# Fitting a nanobody to an aromatic patch on a Bacteroidales protein

A phenylalanine on one of the target's strands marks this site, lending its ring to a hydrophobic patch between strands and helices. The target is a dinitrogenase iron-molybdenum cofactor biosynthesis domain-containing protein from Bacteroidales, and the binder is a 125-residue nanobody. Every structure and binding outcome here was predicted, and none was measured.

Target sequence: MYRIAIASSNGENVDLHFAQAASFLIYEITKDGVDFIDDRPVVLPEKEHVHNEENMDAVIELLNDCVAVFVLKIGMRSSRQLYARGLKSFEVSYPLHHIFRTLVDNLQRGKIKVL

Starting nanobody: QVQLVESGGGSVQAGGSLRLSCAASGKTFSISMMGWFRQAPGKEREGVAALLILFNQPYYADSVKGRFTVSLDNAKNTVYLQMNSLKPEDTALYYCAAHLDAYSFDQLIGGVDYWGQGTQVTVSA

Backbone model:
Amino acid sequence: MYRIAIASSNGENVDLHFAQAASFLIYEITKDGVDFIDDRPVVLPEKEHVHNEENMDAVIELLNDCVAVFVLKIGMRSSRQLYARGLKSFEVSYPLHHIFRTLVDNLQRGKIKVL
Amino acid sequence: QVQLVESGGGSVQAGGSLRLSCAASGKTFSISMMGWFRQAPGKEREGVAALLILFNQPYYADSVKGRFTVSLDNAKNTVYLQMNSLKPEDTALYYCAAHLDAYSFDQLIGGVDYWGQGTQVTVSA
Repeated sequence: MYRIAIASSNGENVDLHFAQAASFLIYEITKDGVDFIDDRPVVLPEKEHVHNEENMDAVIELLNDCVAVFVLKIGMRSSRQLYARGLKSFEVSYPLHHIFRTLVDNLQRGKIKVL
Repeated sequence: QVQLVESGGGSVQAGGSLRLSCAASGKTFSISMMGWFRQAPGKEREGVAALLILFNQPYYADSVKGRFTVSLDNAKNTVYLQMNSLKPEDTALYYCAAHLDAYSFDQLIGGVDYWGQGTQVTVSA
């Protein structure tokens, strides 16, 4: 089993750019299915709003139990910083249920290249 | 190690279609993305289209969007590039590319682990 983070405004679609996500939805993927864990807000500087790529240490710490983050878009610099900390960043445009079915099927089939 | 062999290149008149194939062999289970790059004479190699294998998620350069389609045949470990409405500016050497650890188009463009030898596409006016 493993945990993933999803940038979603509605819990149904991956619809947020990494830079714009005010929070991440956390799910646990098992061979038996998917469990919702929590909704983790990103702490922003009080005096002005900054994009997540300017708060990378905070985002990495927020997602330290995750192996992957699913976003609509992410910049190269941010994706490299996440990767250096063990967090794969996927750019996908599918509904969450499609992502979940794919990940659960991948675990059930014993495919080696899983998250 | 992964080996990539392209086929399907050739000459066609503008408005025509071609289908490129890239057969992967070796440790193909470790490939995260496969894609197509092209290089015209005197120009830098550029990304054209790619597929994130696990999710079957396609990506396209703006210059080919709506005209080209990338797809995968899992049984044959083969990625296809269907090229429709071809233009003379599509004339280039087309390379198959594979990456073991890319999960977005920009990540693939930033570095490629394995290249094919290329197949020529020529589009005449």

Numbering runs sequentially along each chain and follows no antibody scheme. At the start, the binder's CDR2 loop set Phe55 against that phenylalanine, the target's Phe90, and its neighbors. CDR3 lay along the target's Lys88 to Glu91, and CDR1 reached its Lys113. Below, changed residues always belong to the binder, and the residues they contact belong to the target. The starting sequence served as the first lead.

Design 1. Changing leucine 54 to tyrosine, proline 58 to aspartate and glycine 110 to aspartate appeared favorable to predicted binding. In CDR2, Tyr54 kept the leucine's contacts with Thr102 and Asn106, reached Leu103 and hydrogen-bonded to Asn106, while Asp58 found no steady partner. In CDR3, where glycine had offered almost nothing, Asp110 packed against Met76 and formed a salt bridge with Arg80. No single change could be credited, and all three entered the current lead.

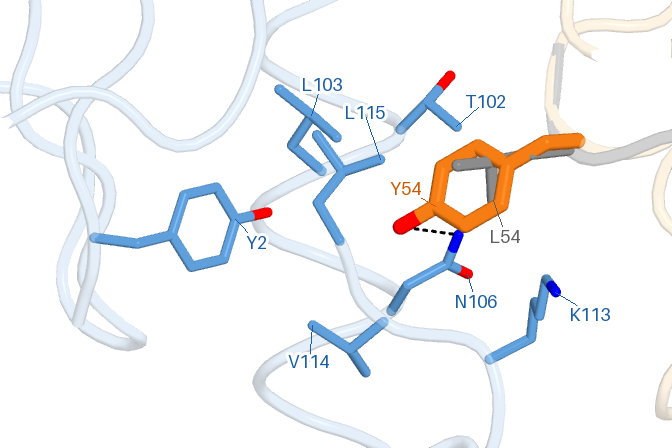
Leucine 54 to tyrosine near the target's Thr102, Leu103 and Asn106, with the old side chain gray, the new one orange and target residues blue. Here and below, any dashes link polar atoms that lie close in one sampled model; some don't hold up in repeat predictions, and the text doesn't count them.

Design 2. With serine 30 to glutamate, tyrosine 54 to phenylalanine and phenylalanine 55 to lysine, predicted affinity fell sharply. The binder could not be placed reliably, so its new contacts were unknown. Phe55 had rested among Phe70, Phe90, Tyr94, Ile99 and Leu103, and the cost of burying a charge there made lysine the likeliest culprit.

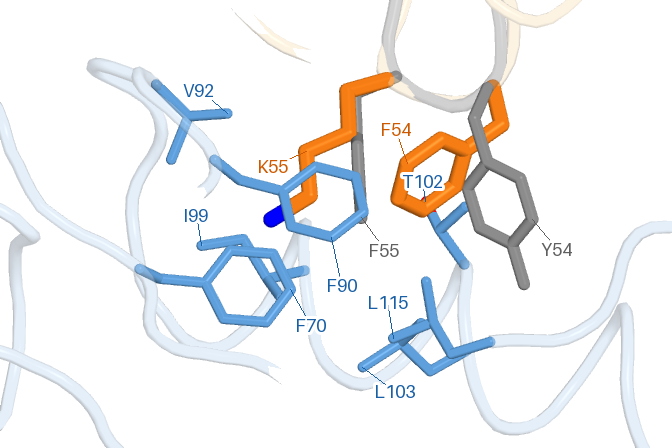
Phenylalanine 55 to lysine and tyrosine 54 to phenylalanine, overlaid on the earlier pose near the target's Phe70, Phe90 and Leu103.

Design 3. The variant carrying serine 30 to aspartate and tyrosine 54 to leucine was predicted to bind more strongly than the current lead. In CDR1, Asp30 packed against Lys113, which serine had only brushed, plausibly helped by the opposite charges. Leu54 gave up Leu103 and the hydrogen bond to Asn106 but gained Val114, so that bond was apparently dispensable. Both changes were carried forward.

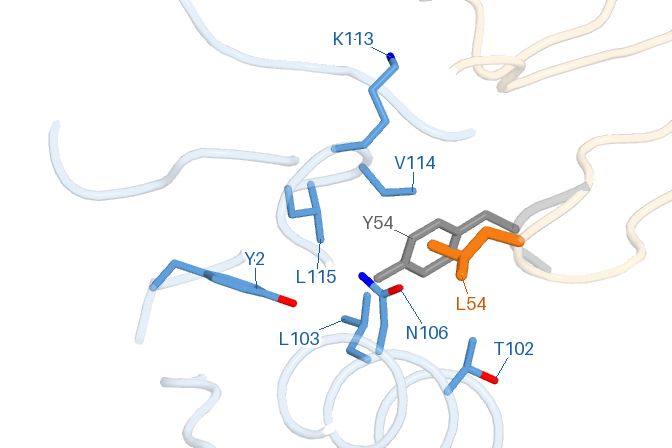
Tyrosine 54 to leucine beside the target's Thr102, Asn106 and Val114.

Design 4. Changing asparagine 56 to tryptophan and aspartate 101 to phenylalanine seemed very unfavorable to predicted binding. In CDR2, Trp56 lost the asparagine's backbone hydrogen bond to Tyr94 and found no replacement. In CDR3, Phe101 packed against Arg80 and Tyr83 but could not hydrogen-bond to Tyr83 as aspartate had. The binder shifted, and the added bulk apparently did not make up for the lost polar contacts.

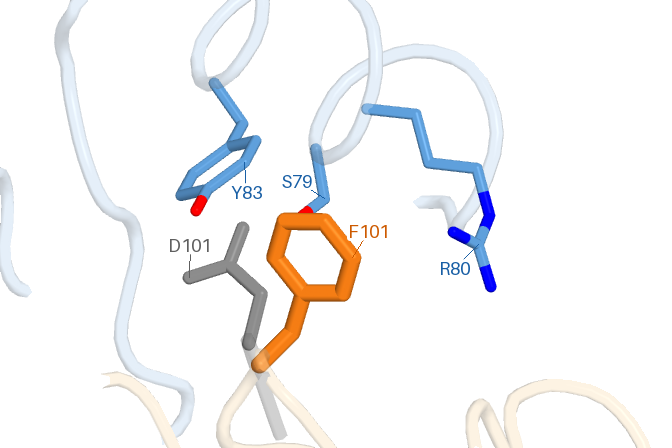
Aspartate 101 to phenylalanine near the target's Arg80 and Tyr83, with the old binder overlaid on the new pose.

Design 5. With leucine 54 to tryptophan, tyrosine 59 to glycine and tyrosine 103 to isoleucine, modelled affinity dropped steeply. The binder docked differently: Trp54 moved over to Tyr83 and Lys88, while Ile103 took the patch around Phe70 and Phe90. Both tyrosines had hydrogen-bonded to the backbone of Glu91, and losing those links may have freed the binder to reorient.

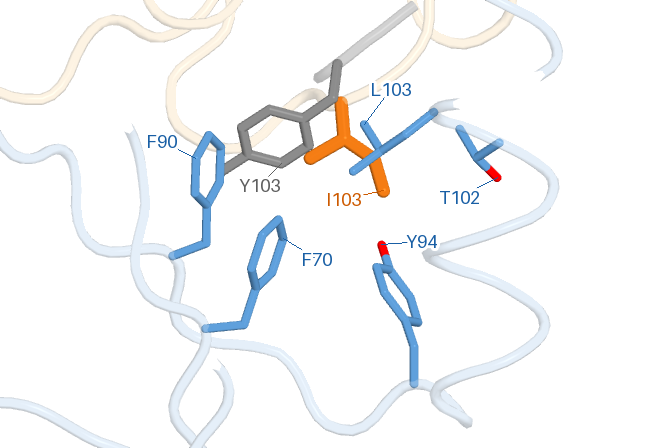
Tyrosine 103 to isoleucine near the target's Phe70, Phe90 and Tyr94, with the old binder overlaid on the new pose.

Design 6. For serine 104 to arginine with phenylalanine 105 to leucine, both in CDR3, computed binding was far weaker than the current lead's. No dependable pose emerged. Ser104 had packed against Glu91, which Phe105 only grazed. Arginine might have complemented that acid but perhaps lacked room; the old contacts did not settle the matter.

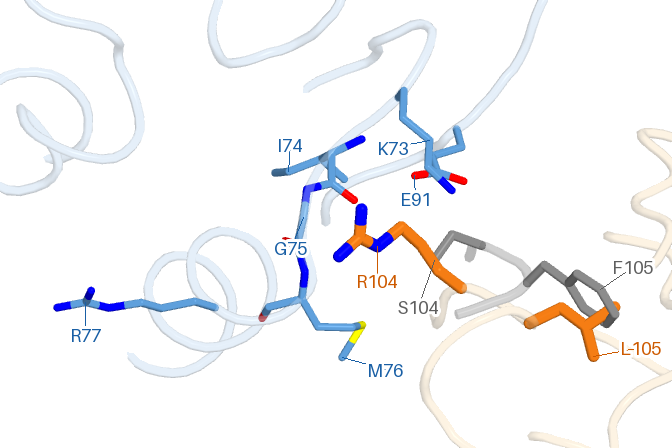
Serine 104 to arginine and phenylalanine 105 to leucine, overlaid on the earlier pose near the target's Lys73, Met76 and Glu91.

Design 7. Changing phenylalanine 29 to methionine seemed inconsequential for predicted binding. The CDR1 ring had lain against Lys111 and Lys113, whereas methionine made only glancing contact with them. That packing apparently contributed little, and the current lead kept its phenylalanine.

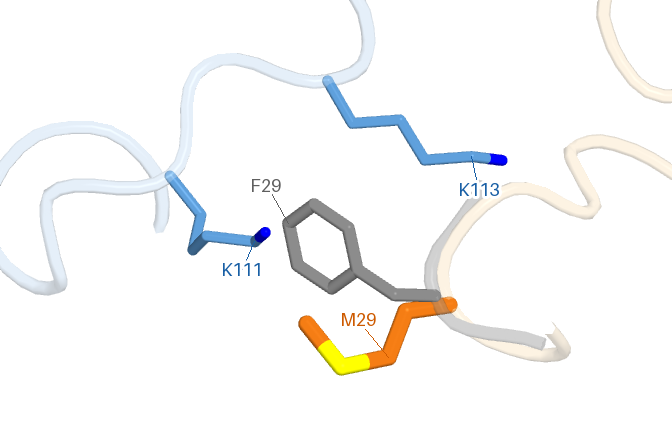
Phenylalanine 29 to methionine beside the target's Lys111 and Lys113.

Design 8. With glutamine 57 to valine, phenylalanine 105 to glutamine and aspartate 110 to glutamate, predicted affinity fell a long way. The binder's position became uncertain. In CDR2, Gln57 had hydrogen-bonded to both the side chain and backbone of Ser93, which valine's side chain cannot do. The longer Glu110 may also have fitted Arg80 less well, but the effects could not be separated.

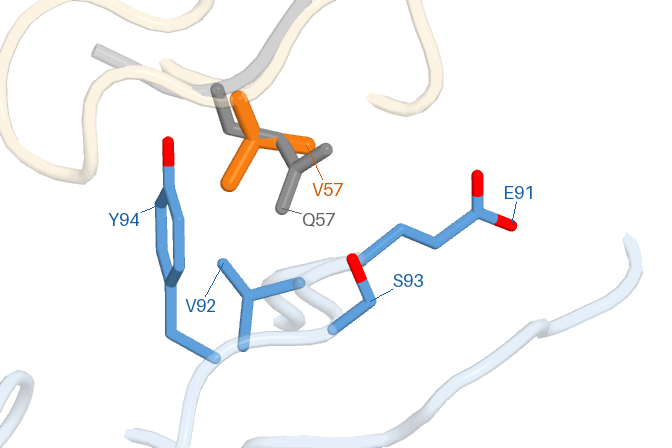
Glutamine 57 to valine, overlaid on the earlier pose near the target's Val92, Ser93 and Tyr94.

Design 9. The variant with phenylalanine 55 to leucine and aspartate 106 to tyrosine was expected to bind much more weakly than the current lead. Leu55 still touched Phe70, Tyr94 and Thr102 but lost Phe90, Ile99 and Leu103, suggesting that it underfilled the patch. In CDR3, Asp106 had formed a salt bridge with Lys73 and packed against Met76, while tyrosine held on to neither.

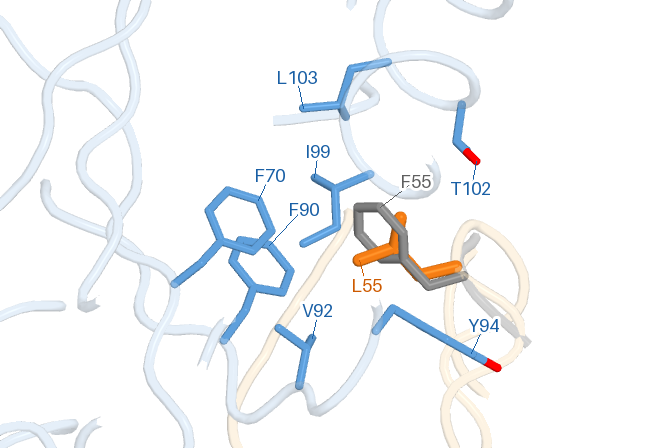
Phenylalanine 55 to leucine among the target's Phe70, Phe90, Ile99 and Leu103.

Design 10. Changing tyrosine 59 to valine, serine 104 to arginine and glutamine 107 to phenylalanine appeared strongly unfavorable to predicted binding. No reliable complex was obtained. Tyr59 had hydrogen-bonded to the backbone of Glu91, and Gln107 in CDR3 to Ser79 and Ser89; neither replacement side chain could do so. Arg104, shared with design 6, was also suspect.

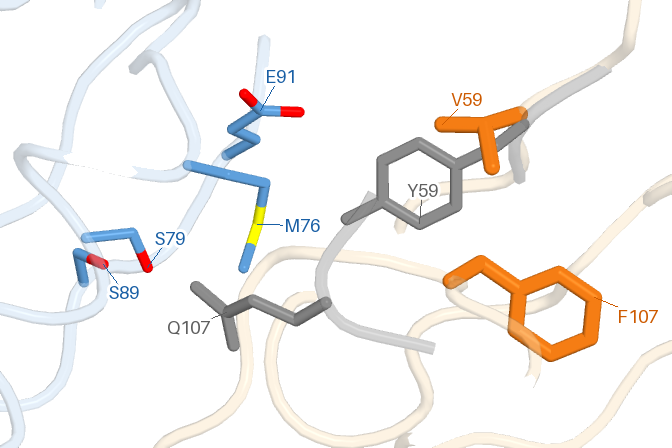
Glutamine 107 to phenylalanine and tyrosine 59 to valine, overlaid on the earlier pose near the target's Ser79, Ser89 and Glu91.

Design 11. With aspartate 106 to alanine alone, predicted affinity fell. Alanine kept the packing against Met76 but lost the salt bridge with Lys73, and the binder's neighboring Gln107 lost its hydrogen bond to Ser79. The aspartate had sat near the like-charged Glu91, yet its attraction to the lysine seemed to outweigh that repulsion.

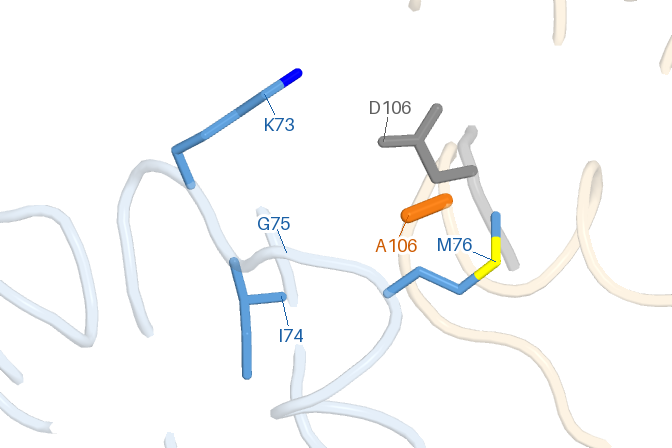
Aspartate 106 to alanine near the target's Lys73 and Met76.

Design 12. For serine 104 to glutamate, phenylalanine 105 to methionine and aspartate 106 to serine, modelled binding was far below the current lead's. The prediction settled on no trustworthy pose. The changes removed the acid that paired with Lys73 and put one where Ser104 had touched Glu91, inviting repulsion. Since arginine at 104 had also accompanied steep losses, size may have mattered too.

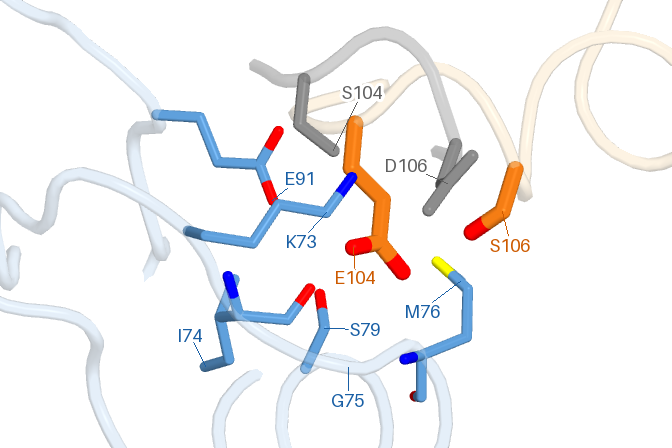
Serine 104 to glutamate and aspartate 106 to serine, overlaid on the earlier pose near the target's Lys73 and Glu91.

Design 13. Changing phenylalanine 29 to aspartate, aspartate 30 to serine and aspartate 101 to threonine seemed highly unfavorable to predicted binding. Asp29 only skimmed Lys113, Ser30 lost hold of it, and Thr101 no longer engaged Tyr83. The binder's Phe55 also lost Tyr94 and Ile99, so the loosening apparently spread to the hydrophobic patch.

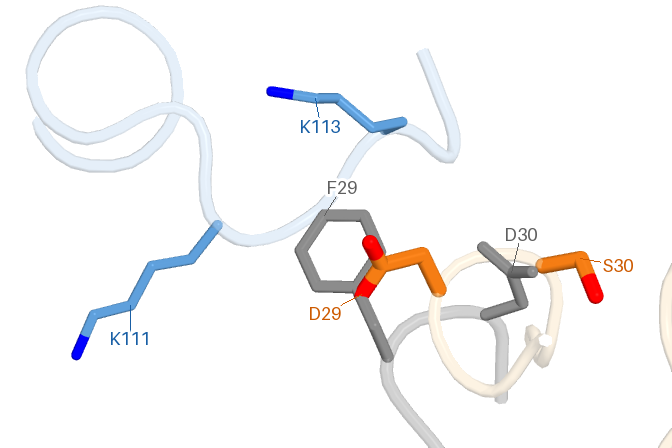
Phenylalanine 29 to aspartate and aspartate 30 to serine near the target's Lys111 and Lys113.

Design 14. With aspartate 30 to serine, aspartate 101 to threonine and aspartate 110 to glycine, computed affinity dropped sharply. No convincing pose remained. The three acids had engaged Lys113, Tyr83 and Arg80, respectively. Removing them together probably cost both specific contacts and charge complementarity with this lysine- and arginine-bearing surface.

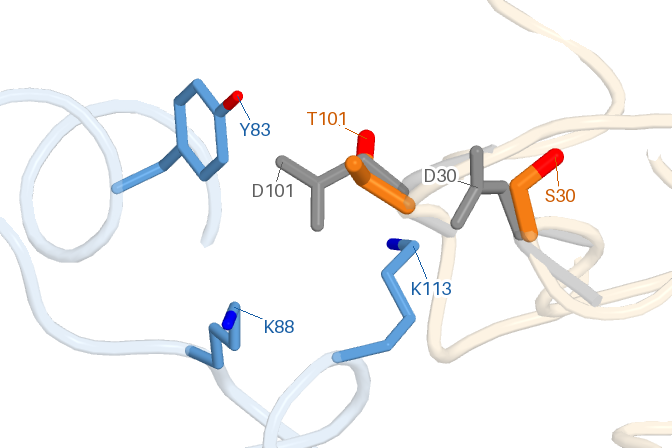
Aspartate 101 to threonine and aspartate 30 to serine, overlaid on the earlier pose near the target's Tyr83, Lys88 and Lys113.

Design 15. The variant carrying phenylalanine 29 to isoleucine, phenylalanine 55 to tyrosine and glutamine 107 to asparagine was predicted to bind far less well than the current lead. Its placement was unresolved. Tyrosine may have forced a hydroxyl into the oily surroundings of Phe70 and Leu103, and asparagine may have been too short to reach Ser79 and Ser89. Neither explanation was tested alone.

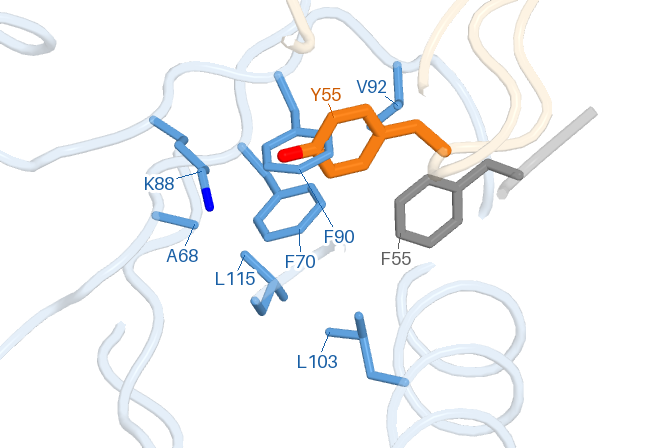
Phenylalanine 55 to tyrosine, overlaid on the earlier pose near the target's Phe70, Phe90 and Leu103.

Design 16. Changing leucine 52 to histidine and phenylalanine 55 to leucine, both in CDR2, appeared very unfavorable to predicted binding. His52 packed against Phe90, which leucine had only brushed. Leu55 kept Phe70 and Phe90 but, as in design 9, lost Ile99 and Leu103, again suggesting that the patch needed the full ring. CDR1 also lost its packing against Lys111 and Lys113.

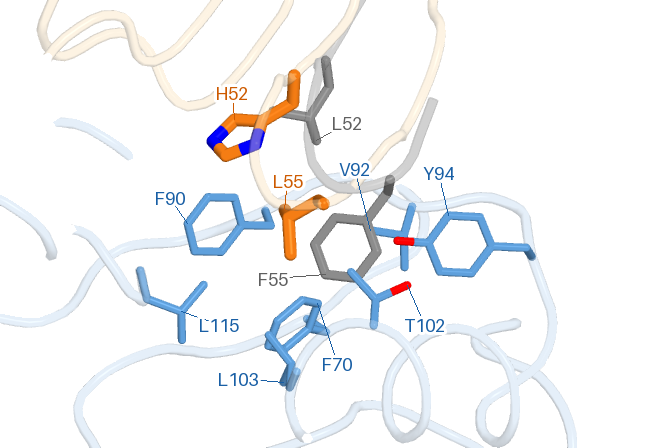
Phenylalanine 55 to leucine and leucine 52 to histidine near the target's Phe70, Phe90 and Leu103.

Design 17. With leucine 54 to aspartate alone, predicted affinity fell steeply. Aspartate formed a salt bridge with Lys111 but gave up the leucine's packing against Thr102, Asn106 and Val114. A charge pair, probably weakened by surrounding water, seemed a poor exchange for covering the face of that helix.

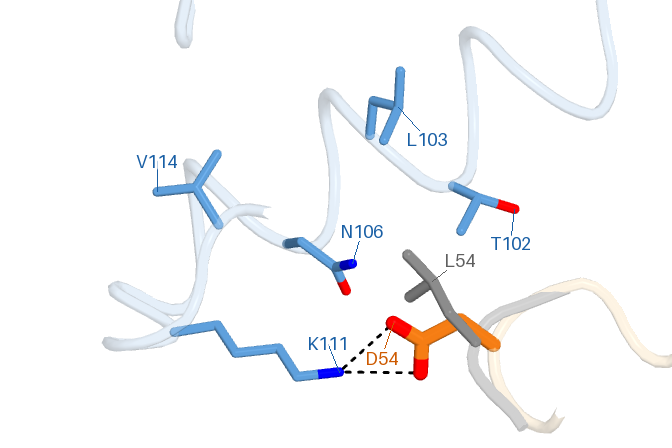
Leucine 54 to aspartate near the target's Thr102, Asn106, Lys111 and Val114.

Design 18. For aspartate 106 to serine alone, modelled binding was weaker than the current lead's. Serine kept Met76 and hydrogen-bonded to the backbone of Ile74, but could not replace the salt bridge with Lys73. Together with the alanine result, this pointed to the value of the negative charge in this pose.

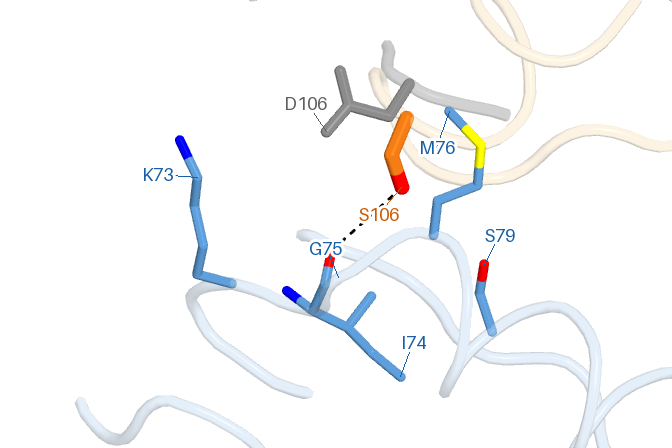
Aspartate 106 to serine near the target's Lys73, Ile74 and Met76.

Design 19. Changing glutamine 107 to lysine seemed favorable to predicted binding. Lysine gave up the hydrogen bonds to Ser79 and Ser89, stayed against Met76, formed a salt bridge with Glu91 and hydrogen-bonded to the backbone of Ile74. The binder shifted, bringing its Asp30 and Ser32 to the target's Lys88 and its Leu54 onto Phe90. Pairing with Glu91 plausibly drove the gain, and the change was kept.

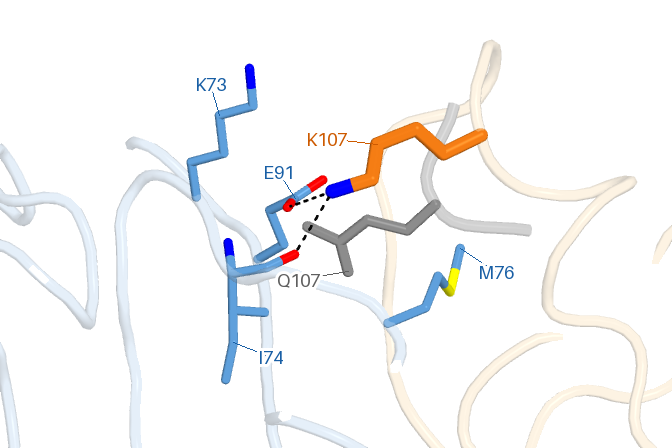
Glutamine 107 to lysine near the target's Ile74, Met76 and Glu91, with the old binder overlaid on the new pose.

Design 19 was the best overall, with a confidently modelled interface and predicted binding far stronger than at the start. It retained serine 30 to aspartate, proline 58 to aspartate, glutamine 107 to lysine and glycine 110 to aspartate.

Final nanobody: QVQLVESGGGSVQAGGSLRLSCAASGKTFDISMMGWFRQAPGKEREGVAALLILFNQDYYADSVKGRFTVSLDNAKNTVYLQMNSLKPEDTALYYCAAHLDAYSFDKLIDGVDYWGQGTQVTVSA

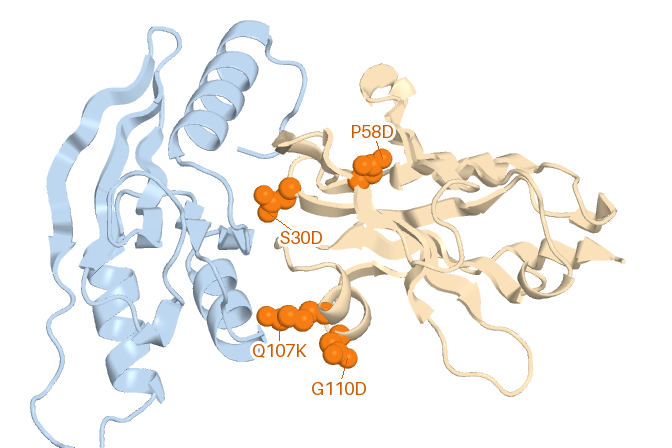
The final complex, with the target pale blue, the binder pale orange and side chains that differ from the start as orange spheres.

For this target, the predictions favored a hydrophobic CDR2 anchor surrounded by polar contacts. In the final model, the binder's Phe55 covered Phe70, Tyr94, Ile99 and Thr102, while its Leu54 covered Phe90, Thr102, Leu103 and Asn106. Position 55 did best as phenylalanine, although its replacements always came with other changes, and position 54 suited leucine or tyrosine.

Around that anchor, the models favored the binder's Asp30 and Asp101 beside the target's Tyr83, and its small Ser104 and positive Lys107 at the target's Glu91. The binder's Ala102 paired its backbone with Ser89 and Glu91, and its Tyr103 engaged Met76 and Ser79. Aspartates at binder positions 106 and 110 had made salt bridges in the earlier pose, though neither was among the final contacts.

The predictions argued against an acid at binder position 54 and against neutralizing 106 in the earlier pose. More tentatively, since these changes came in groups, they disfavored a smaller or more polar side chain at 55, a long charged one at 104, and trading hydrogen-bonding side chains for hydrophobic ones along the target's strand and loop from Ser89 to Tyr94.